Client: What is the target?

Consultant: It is an Lrp/AsnC ligand binding domain-containing protein from Rhodobacterales, possibly just one domain of it.

Target sequence: MSTCVFIQIRCKPGSTYKVAEDIALREIHSELYSTSGEFDLLMKLYIPAGEDVGKFINENLLVIADIERSLTTMTFKVF

Client: And where does the binder sit? It is a nanobody of 118 residues.

Starting sequence: QVKLEESGGGLVQAGGSLRLSCAASGSISRRYTMGWFRQAPGKEREFVADIYLGTDSTYYADSVKGRFTIYRDNYKNTVYLQMNSLKPEDTAVYYCNAFSLRYGAEYWGQGTQVTVSS

Here is the predicted structure of the unmutated complex.
């Protein structure tokens, strides 16, 4: 069963567009937005069935330099 | 739409090898994974392996790691599963799967039978 996940990303100051470009080149996301507030980017992901969500994020997102922290929101149901 | 066609299944003795192929047609792109699931009689379909078409990153179920290798042809929308050191427990119908990372849509082939005799 595939899983939809939202990730808010805080980037090193001045690096948001560089991080966004890295994510775009990896082509792993559904949608990616710059945001105001405590975080700099909001990403929507679809995780392929059979893959561990945490492992997927660690291996595909958190390897990107200049990400200072992230907050993952798991979803359970679409209305 | 993505259409998938599996081939390469068959009967093999334990310890033997087979290579499965899955050809994709339609709107497949770098924003997809392709891979394999399998289903033995009376059991639920289980993940085997997949590959990210954009990055060539691969993932394997623990039960097949070290024995199976997933890879793709650089010039085709075809993914291969090399299955070595086959065990009777690997007996199943193997289904090719494609998954859209952009839209969350999934597509399935009709399956190919793999039978490993003891």
């Amino acid at each position: 069963m595939s899983t939809c996940v939202f990730i808010q990303i805080r980037c090193k100051p001045g690096s948001t567009y560089k991080v966004a470009e890295d994510i775009a080149l990896r082509e792993i996301h559904s949608e990616l937005y710059s945001t105001s507030g405590e975080f700099d980017l909001l990403m929507k992901l679809y995780i392929p069935a059979g893959e561990d969500v945490g492992k997927f994020i660690n291996e595909n997102l958190l390897v990107i330099a200049d990400i200072e922290r992230s907050l993952t929101t798991m979803t359970f149901k679409v209305f | 739409q993505v259409k998938l066609e599996e081939s390469g299944g068959g009967l093999v003795q334990a310890g033997g090898s087979l290579r499965l192929s899955c050809a994709a047609s339609g709107s497949i792109s770098r924003r997809y994974t392709m891979g394999w699931f399998r289903q033995a009689p009376g059991k639920e379909r289980e993940f085997v392996a997949d590959i990210y078409l954009g990055t060539d990153s691969t993932y394997y179920a623990d039960s097949v790691k070290g024995r199976f290798t997933i890879y793709r042809d650089n010039y085709k929308n075809t993914v291969y599963l090399q299955m070595n050191s086959l065990k009777p427990e690997d007996t199943a119908v193997y289904y090719c799967n494609a998954f859209s990372l952009r839209y969350g849509a999934e597509y399935w082939g009709q399956g190919t039978q793999v039978t490993v005799s003891s």

Consultant: The site combines helix, strand and loop, around the target's Glu27 to Ser30 and Tyr46 to Asn60. Numbering is sequential along each chain, with no antibody scheme. Every structure here, and every gain, loss or tie, is a computational estimate rather than a measurement.

Client: Does G104M give this binder better affinity than the starting design has?

Consultant: No, far poorer predicted affinity. Gly104 in CDR3 only grazes the target's Ser2 and Tyr46, and with methionine no reliable pose emerges. There may be little room for a side chain, or the loop may need glycine's flexibility.

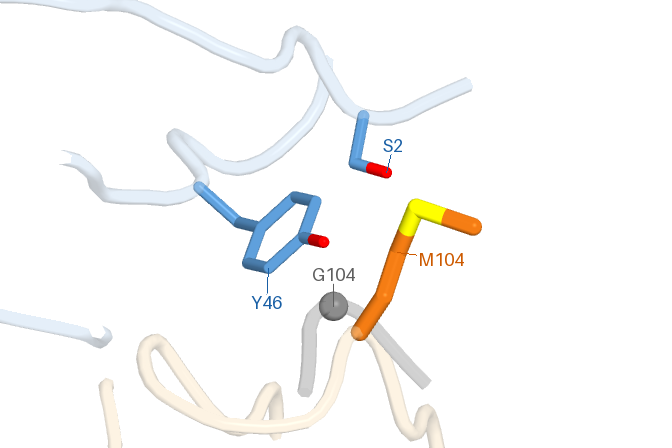
G104M near the target's Ser2 and Tyr46, with the old side chain gray, the new one orange and target residues blue. The close-ups each come from a single predicted structure, whose polar contacts are dashed; the description keeps to bonds found in a majority of the models.

Client: Should Y59T with L101I be avoided?

Consultant: Yes, predicted binding drops sharply. Tyr59 in CDR2 lies against the target's Glu51 and Lys55 and hydrogen-bonds to Glu59 and Asn60; the shorter threonine only bonds to Glu51. In CDR3, Ile101 trades the target's Pro48 for Ile28 and a backbone bond with Tyr46. Losing tyrosine's reach may matter, but the mutations come together.

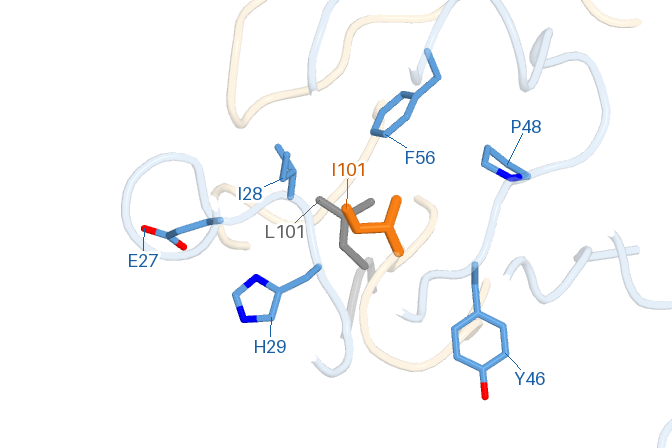
L101I with the target's Ile28, Tyr46 and Pro48.

Client: Would D50E, F99W, L101V and R102K strengthen the grip?

Consultant: No, the modelled grip is much weaker, with no dependable pose. The binder's Phe99 normally nestles against the target's Ser2, Tyr46, Ile47 and Pro48, where tryptophan may be too large. Glu50 also keeps a negative charge near the target's Glu51. No single cause can be picked out.

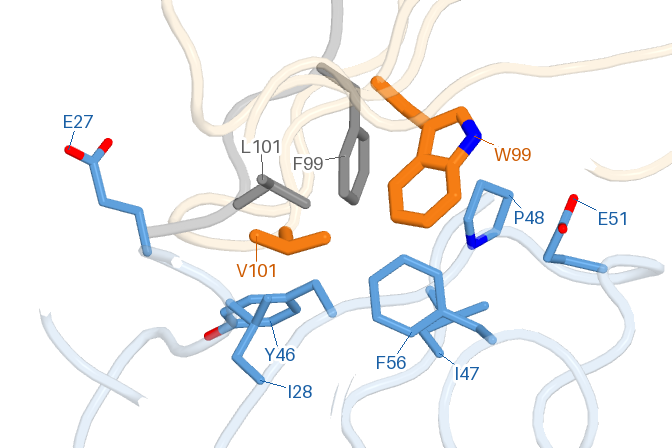
L101V and F99W near the target's Tyr46, Ile47 and Pro48.

Client: Does D56G improve on the starting affinity?

Consultant: Yes, predicted affinity is better, and this becomes the working design. Neither residue at this CDR2 position holds a steady contact, though the binder's Tyr52 now meets the target's Pro48. Glycine may let the loop settle, or shedding a charge may help near an acidic surface.

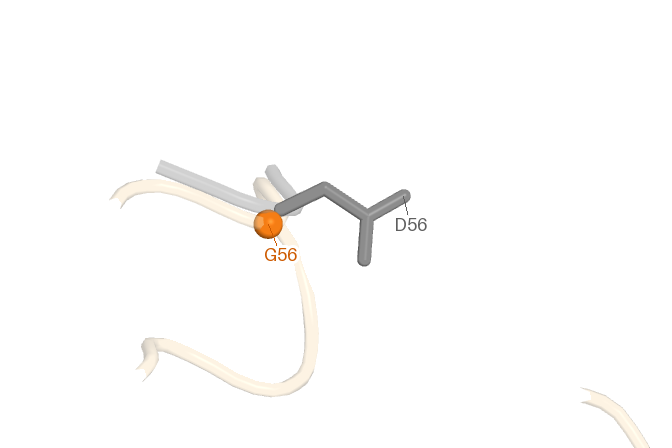
D56G, with no target residue close enough to draw.

Client: Should L101G be avoided?

Consultant: Yes, computed binding falls steeply. The binder's Leu101 rests on the target's Pro48, and glycine leaves no convincing pose. This mutation stands alone, suggesting that the position needs a side chain to cover that nonpolar spot.

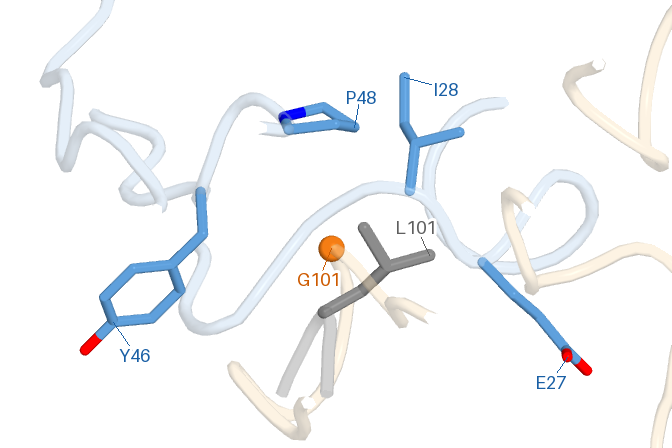
L101G beside the target's Ile28, Tyr46 and Pro48.

Client: Would R30S, R31Y, D50N and Y59H tighten the hold?

Consultant: No, the predicted hold weakens. In CDR1, Ser30 reduces a salt bridge with the target's Glu27 to a hydrogen bond, and Tyr31 loses arginine's bond to the His29 backbone. The binder's Asn50 and His59 both bond to Glu51, but the links to the target's Glu59 and Asn60 go. The losses seem to outweigh any relief of charge repulsion.

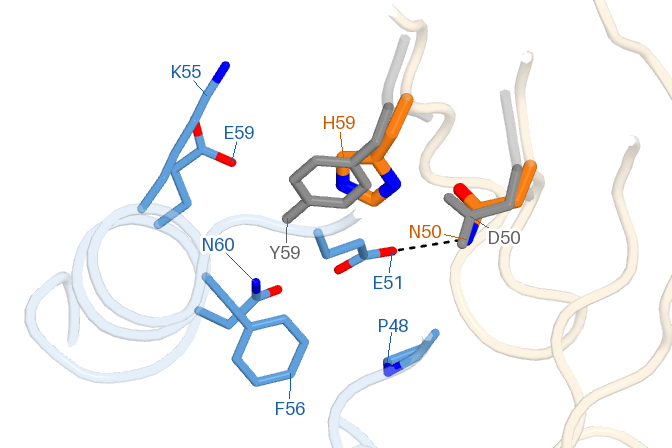
Y59H and D50N near the target's Glu51, Glu59 and Asn60.

Client: Do S57I and L101F give better affinity than the working design has?

Consultant: Yes, better computed affinity, and both are kept. The binder's Phe101 spans the target's Ile28, Pro48 and Phe56, where leucine covered just Pro48, and its Gly104 gains a backbone bond to Ser2. Position 57 in CDR2 only brushes the target's Asn60 either way. The ring filling a hydrophobic patch is the likelier reason, though it isn't tested alone.

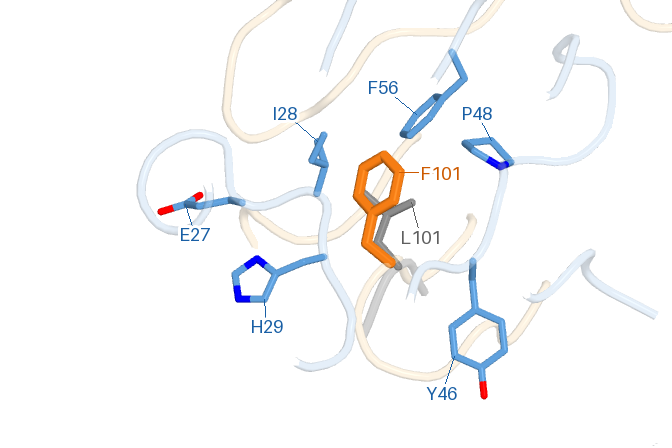
L101F among the target's Ile28, Pro48 and Phe56.

Client: Should T33A with S100N be avoided?

Consultant: Not necessarily; the prediction is neutral, and the working design stays. Ala33 in CDR1 gives up threonine's contact with the target's Pro48, while position 100 in CDR3 has no lasting contact before or after. That threonine contact looks dispensable.

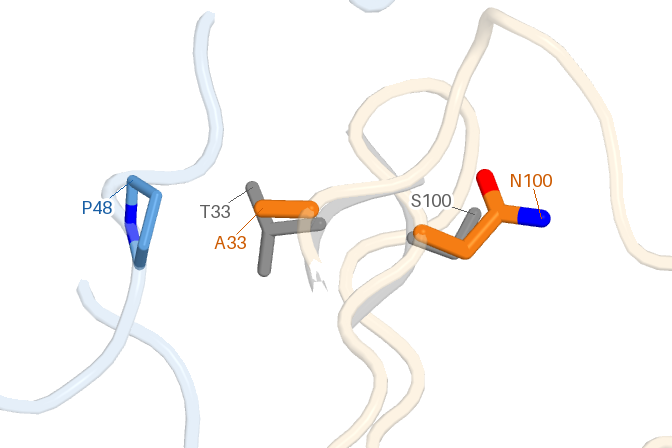
T33A and S100N with the target's Pro48.

Client: Would T33Y and Y59N strengthen the grip?

Consultant: No, it is predicted to weaken greatly, and no trustworthy pose remains. Tyrosine at binder position 33 could crowd the target's Pro48, while asparagine at 59 is probably too short to bridge from Glu51 to Asn60. Either could be responsible.

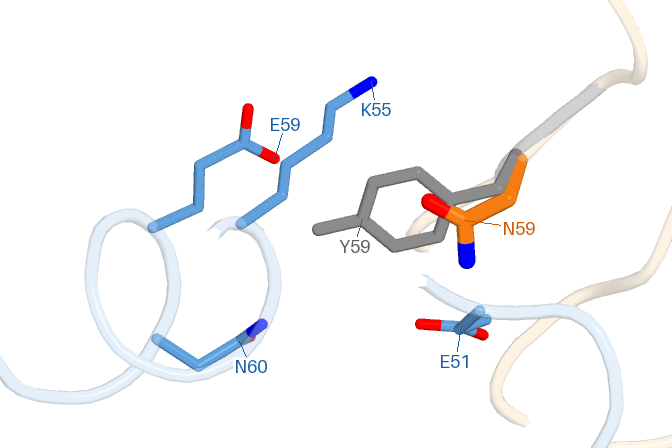
Y59N laid onto the earlier design's pose, near the target's Glu51, Lys55, Glu59 and Asn60.

Client: Do F99P, R102G, G104R and E106W improve affinity?

Consultant: No, modelled affinity is far poorer, without a settled pose. These CDR3 mutations remove the Phe99 ring and replace Arg102, which bonds to the target's Ser30, plus Gly104 and Glu106, which bond to its Ser2. Proline and glycine could also reshape the loop, so the blame can't be divided.

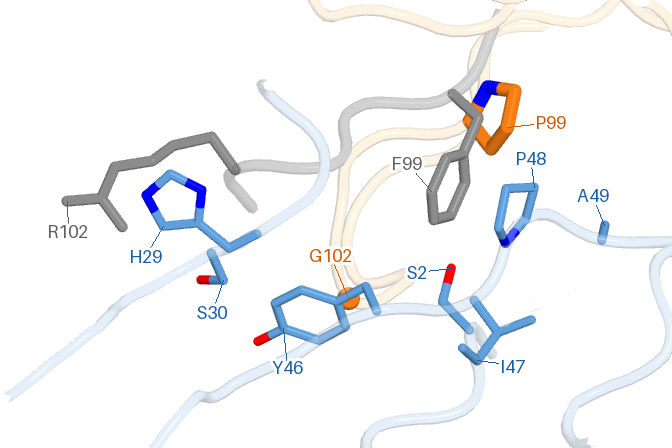
F99P and R102G laid onto the earlier design's pose, near the target's Ser30, Tyr46 and Pro48.

Client: Should T33A, Y52L, G54S and T58I be avoided?

Consultant: No, they boost predicted binding, and all join the working design. In CDR2, Leu52 keeps tyrosine's contact with the target's Phe56 but drops Ile28 and Glu51. Ser54 adds a hydrogen bond to the target's Arg26 backbone, and the binder's Tyr59 now also leans on Phe56. Ala33 and Ile58 make no steady contact. The new bond and repacking around Phe56 may explain the shared gain.

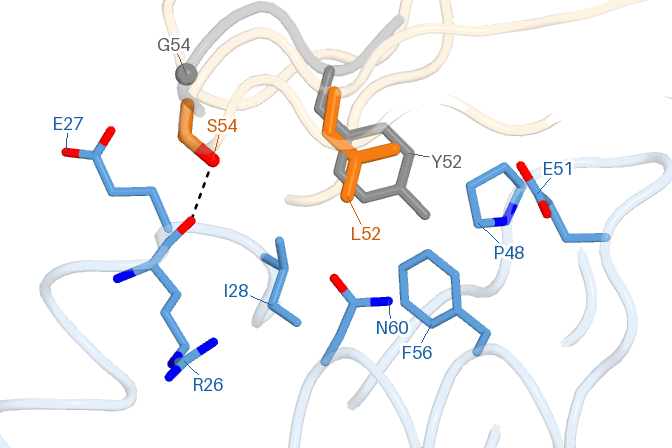
Y52L and G54S with the target's Arg26, Glu51 and Phe56.

Client: Would R30N, R31Y, L52E and F101W firm up the grip?

Consultant: No, the computed grip is far weaker, and the pose becomes uncertain. The binder loses both arginines beside the target's Glu27, puts a charge next to its Phe56, and enlarges the ring in the hydrophobic patch. Any of these could hurt.

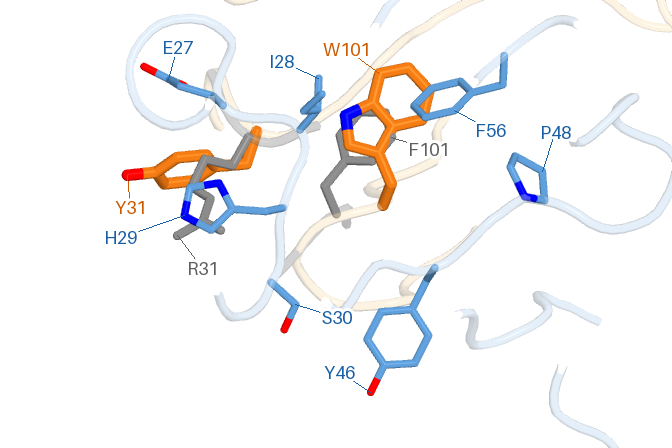
F101W and R31Y near the target's Glu27, His29, Pro48 and Phe56.

Client: Do R102K and E106D give better affinity?

Consultant: Yes, expected affinity rises, and both are carried forward. The binder's Lys102 keeps the backbone bond to the target's Ser30 and also bonds to that residue's backbone, while Asp106 sits clear of a surface that glutamate only skimmed. The binder's Arg31 gains bonds to the His29 side chain and Ser30 backbone, so the benefit may be partly indirect.

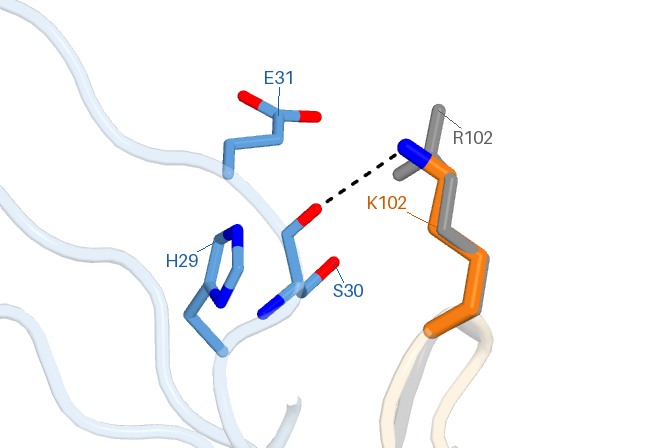
R102K beside the target's His29, Ser30 and Glu31.

Client: Should R31L with S54D be avoided?

Consultant: Yes, predicted binding drops heavily, leaving no credible pose. Leucine cannot make the binder's Arg31 side-chain bonds to the target's His29 and Ser30. Aspartate at 54 replaces the hydroxyl facing the target's Arg26 backbone and brings a negative charge near Glu27. Both are plausible causes.

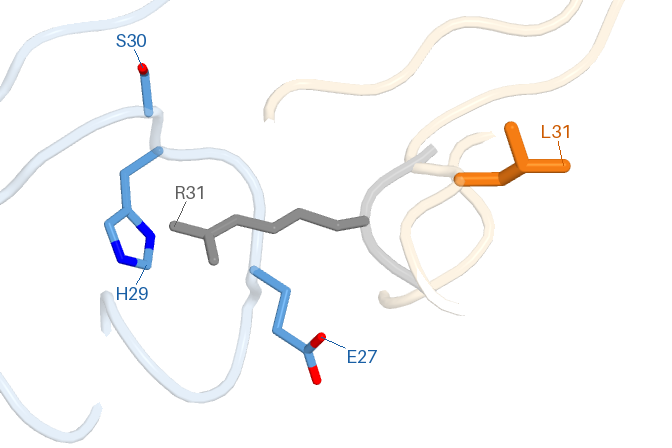
R31L laid onto the earlier design's pose, near the target's Glu27, His29 and Ser30.

Client: Would R30K strengthen the grip?

Consultant: No, modelled binding stays roughly where it was, so arginine remains. The binder's Arg30 forms a salt bridge with the target's Glu27 and bonds to the Leu25 backbone, whereas lysine hardly reaches Glu27. Those bonds apparently add little, at least while the positive charge is kept.

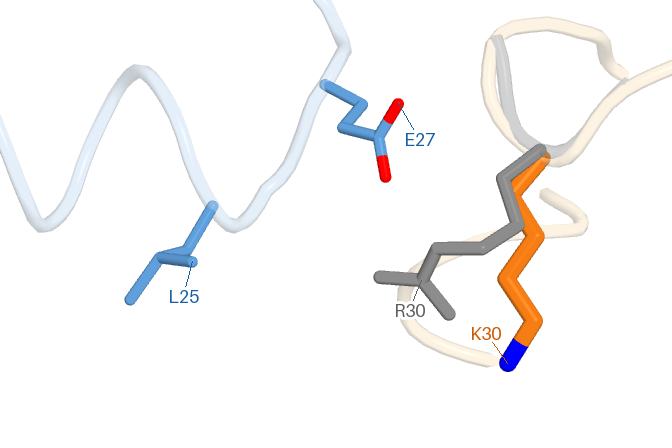
R30K near the target's Leu25 and Glu27.

Client: Do D50N, F99R, F101L and G104N raise affinity?

Consultant: No, predicted affinity is much poorer. The binder's Arg99 leaves the target's Tyr46 and Ile47 for Met1 and Ala49, and Asn104 swaps the Ser2 bond for contact with Tyr46. Leu101 still covers the hydrophobic patch and Asn50 bonds to the target's Glu51, but the binder's Arg31 loses its newer bonds. The changes at 99 and 104 are suspects, though neither is isolated here.

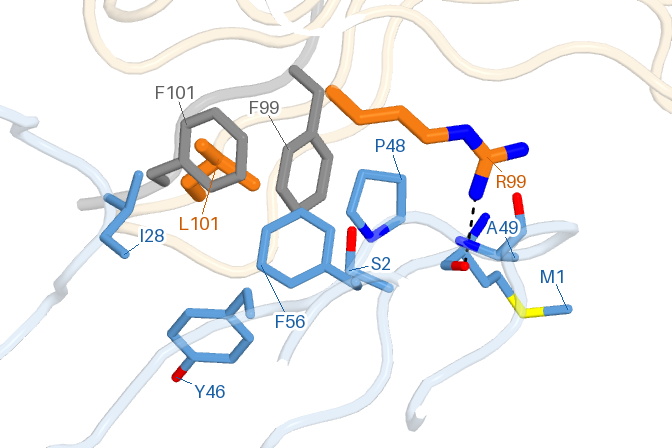
F101L and F99R with the target's Met1, Tyr46, Pro48 and Phe56.

Client: Should F101H be avoided?

Consultant: Yes, computed binding falls a long way. The binder's His101 still touches the target's Pro48 and Phe56 and bonds to the Tyr46 backbone, but loses Ile28. The binder's Arg31 also loses its newer bonds. A smaller, polar ring seems a poor match for this greasy patch, even with a hydrogen bond.

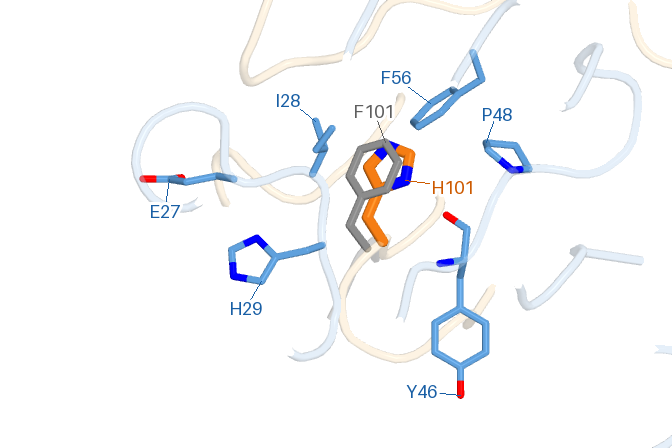
F101H among the target's Ile28, Tyr46, Pro48 and Phe56.

Client: Would G104L strengthen the grip?

Consultant: No, the predicted grip weakens severely. The binder's Leu104 presses on the target's Tyr46, but the backbone bond to Ser2 disappears, as do Arg31's newer bonds. As with methionine, added bulk probably displaces the loop.

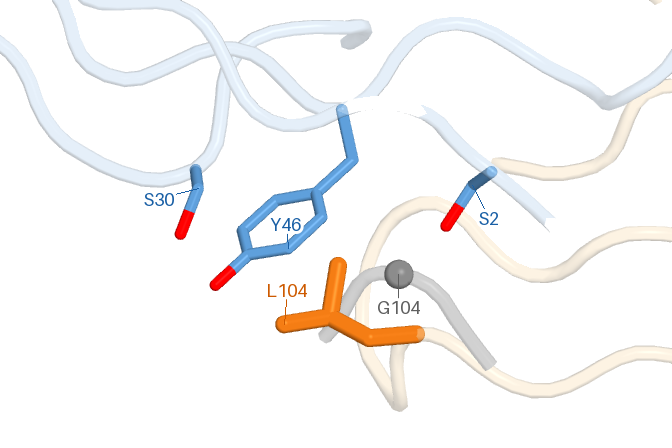
G104L near the target's Ser2, Ser30 and Tyr46.

Client: Which design comes out best overall?

Consultant: The one from the R102K and E106D step, which also carries T33A, Y52L, G54S, D56G, S57I, T58I and L101F. Its predicted binding is far better than the start's, and its modelled interface is confident.

Final sequence: QVKLEESGGGLVQAGGSLRLSCAASGSISRRYAMGWFRQAPGKEREFVADILLSTGIIYYADSVKGRFTIYRDNYKNTVYLQMNSLKPEDTAVYYCNAFSFKYGADYWGQGTQVTVSS

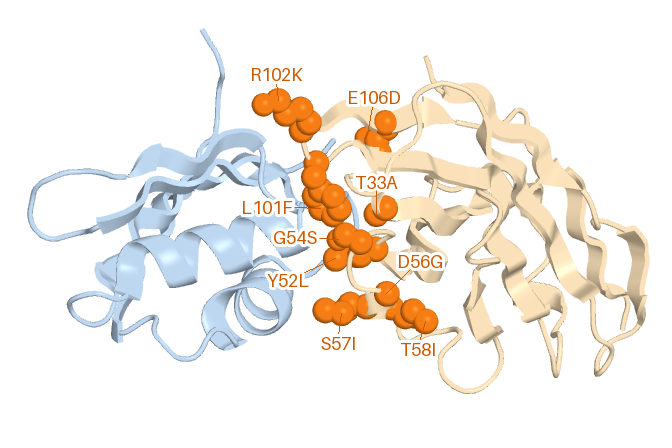
The final complex, with the target pale blue, the binder pale orange and side chains that differ from the start as orange spheres.

Client: So what does this target want from a binder?

Consultant: The predictions favor a hydrophobic core in CDR3: Phe101 over the target's Ile28, Pro48 and Phe56, and Phe99 against its Tyr46 to Pro48. Glycine suits binder position 104, whose backbone bonds to the target's Ser2, and glycine also helps at 56.

Around that core, they favor the binder's Arg31 and Lys102 bonding along the target's His29 and Ser30, Tyr59 reaching Glu59 and Asn60, Leu52 on Phe56, and Ser54 at the Arg26 backbone. Binder position 30 takes arginine or lysine.

They argue most clearly against bulk at 104 and glycine or histidine at 101. Replacing Arg31, Tyr59 or Phe99 also fares badly each time, but that evidence, like the support for Leu52, Ser54 and Lys102, comes only from combined mutations.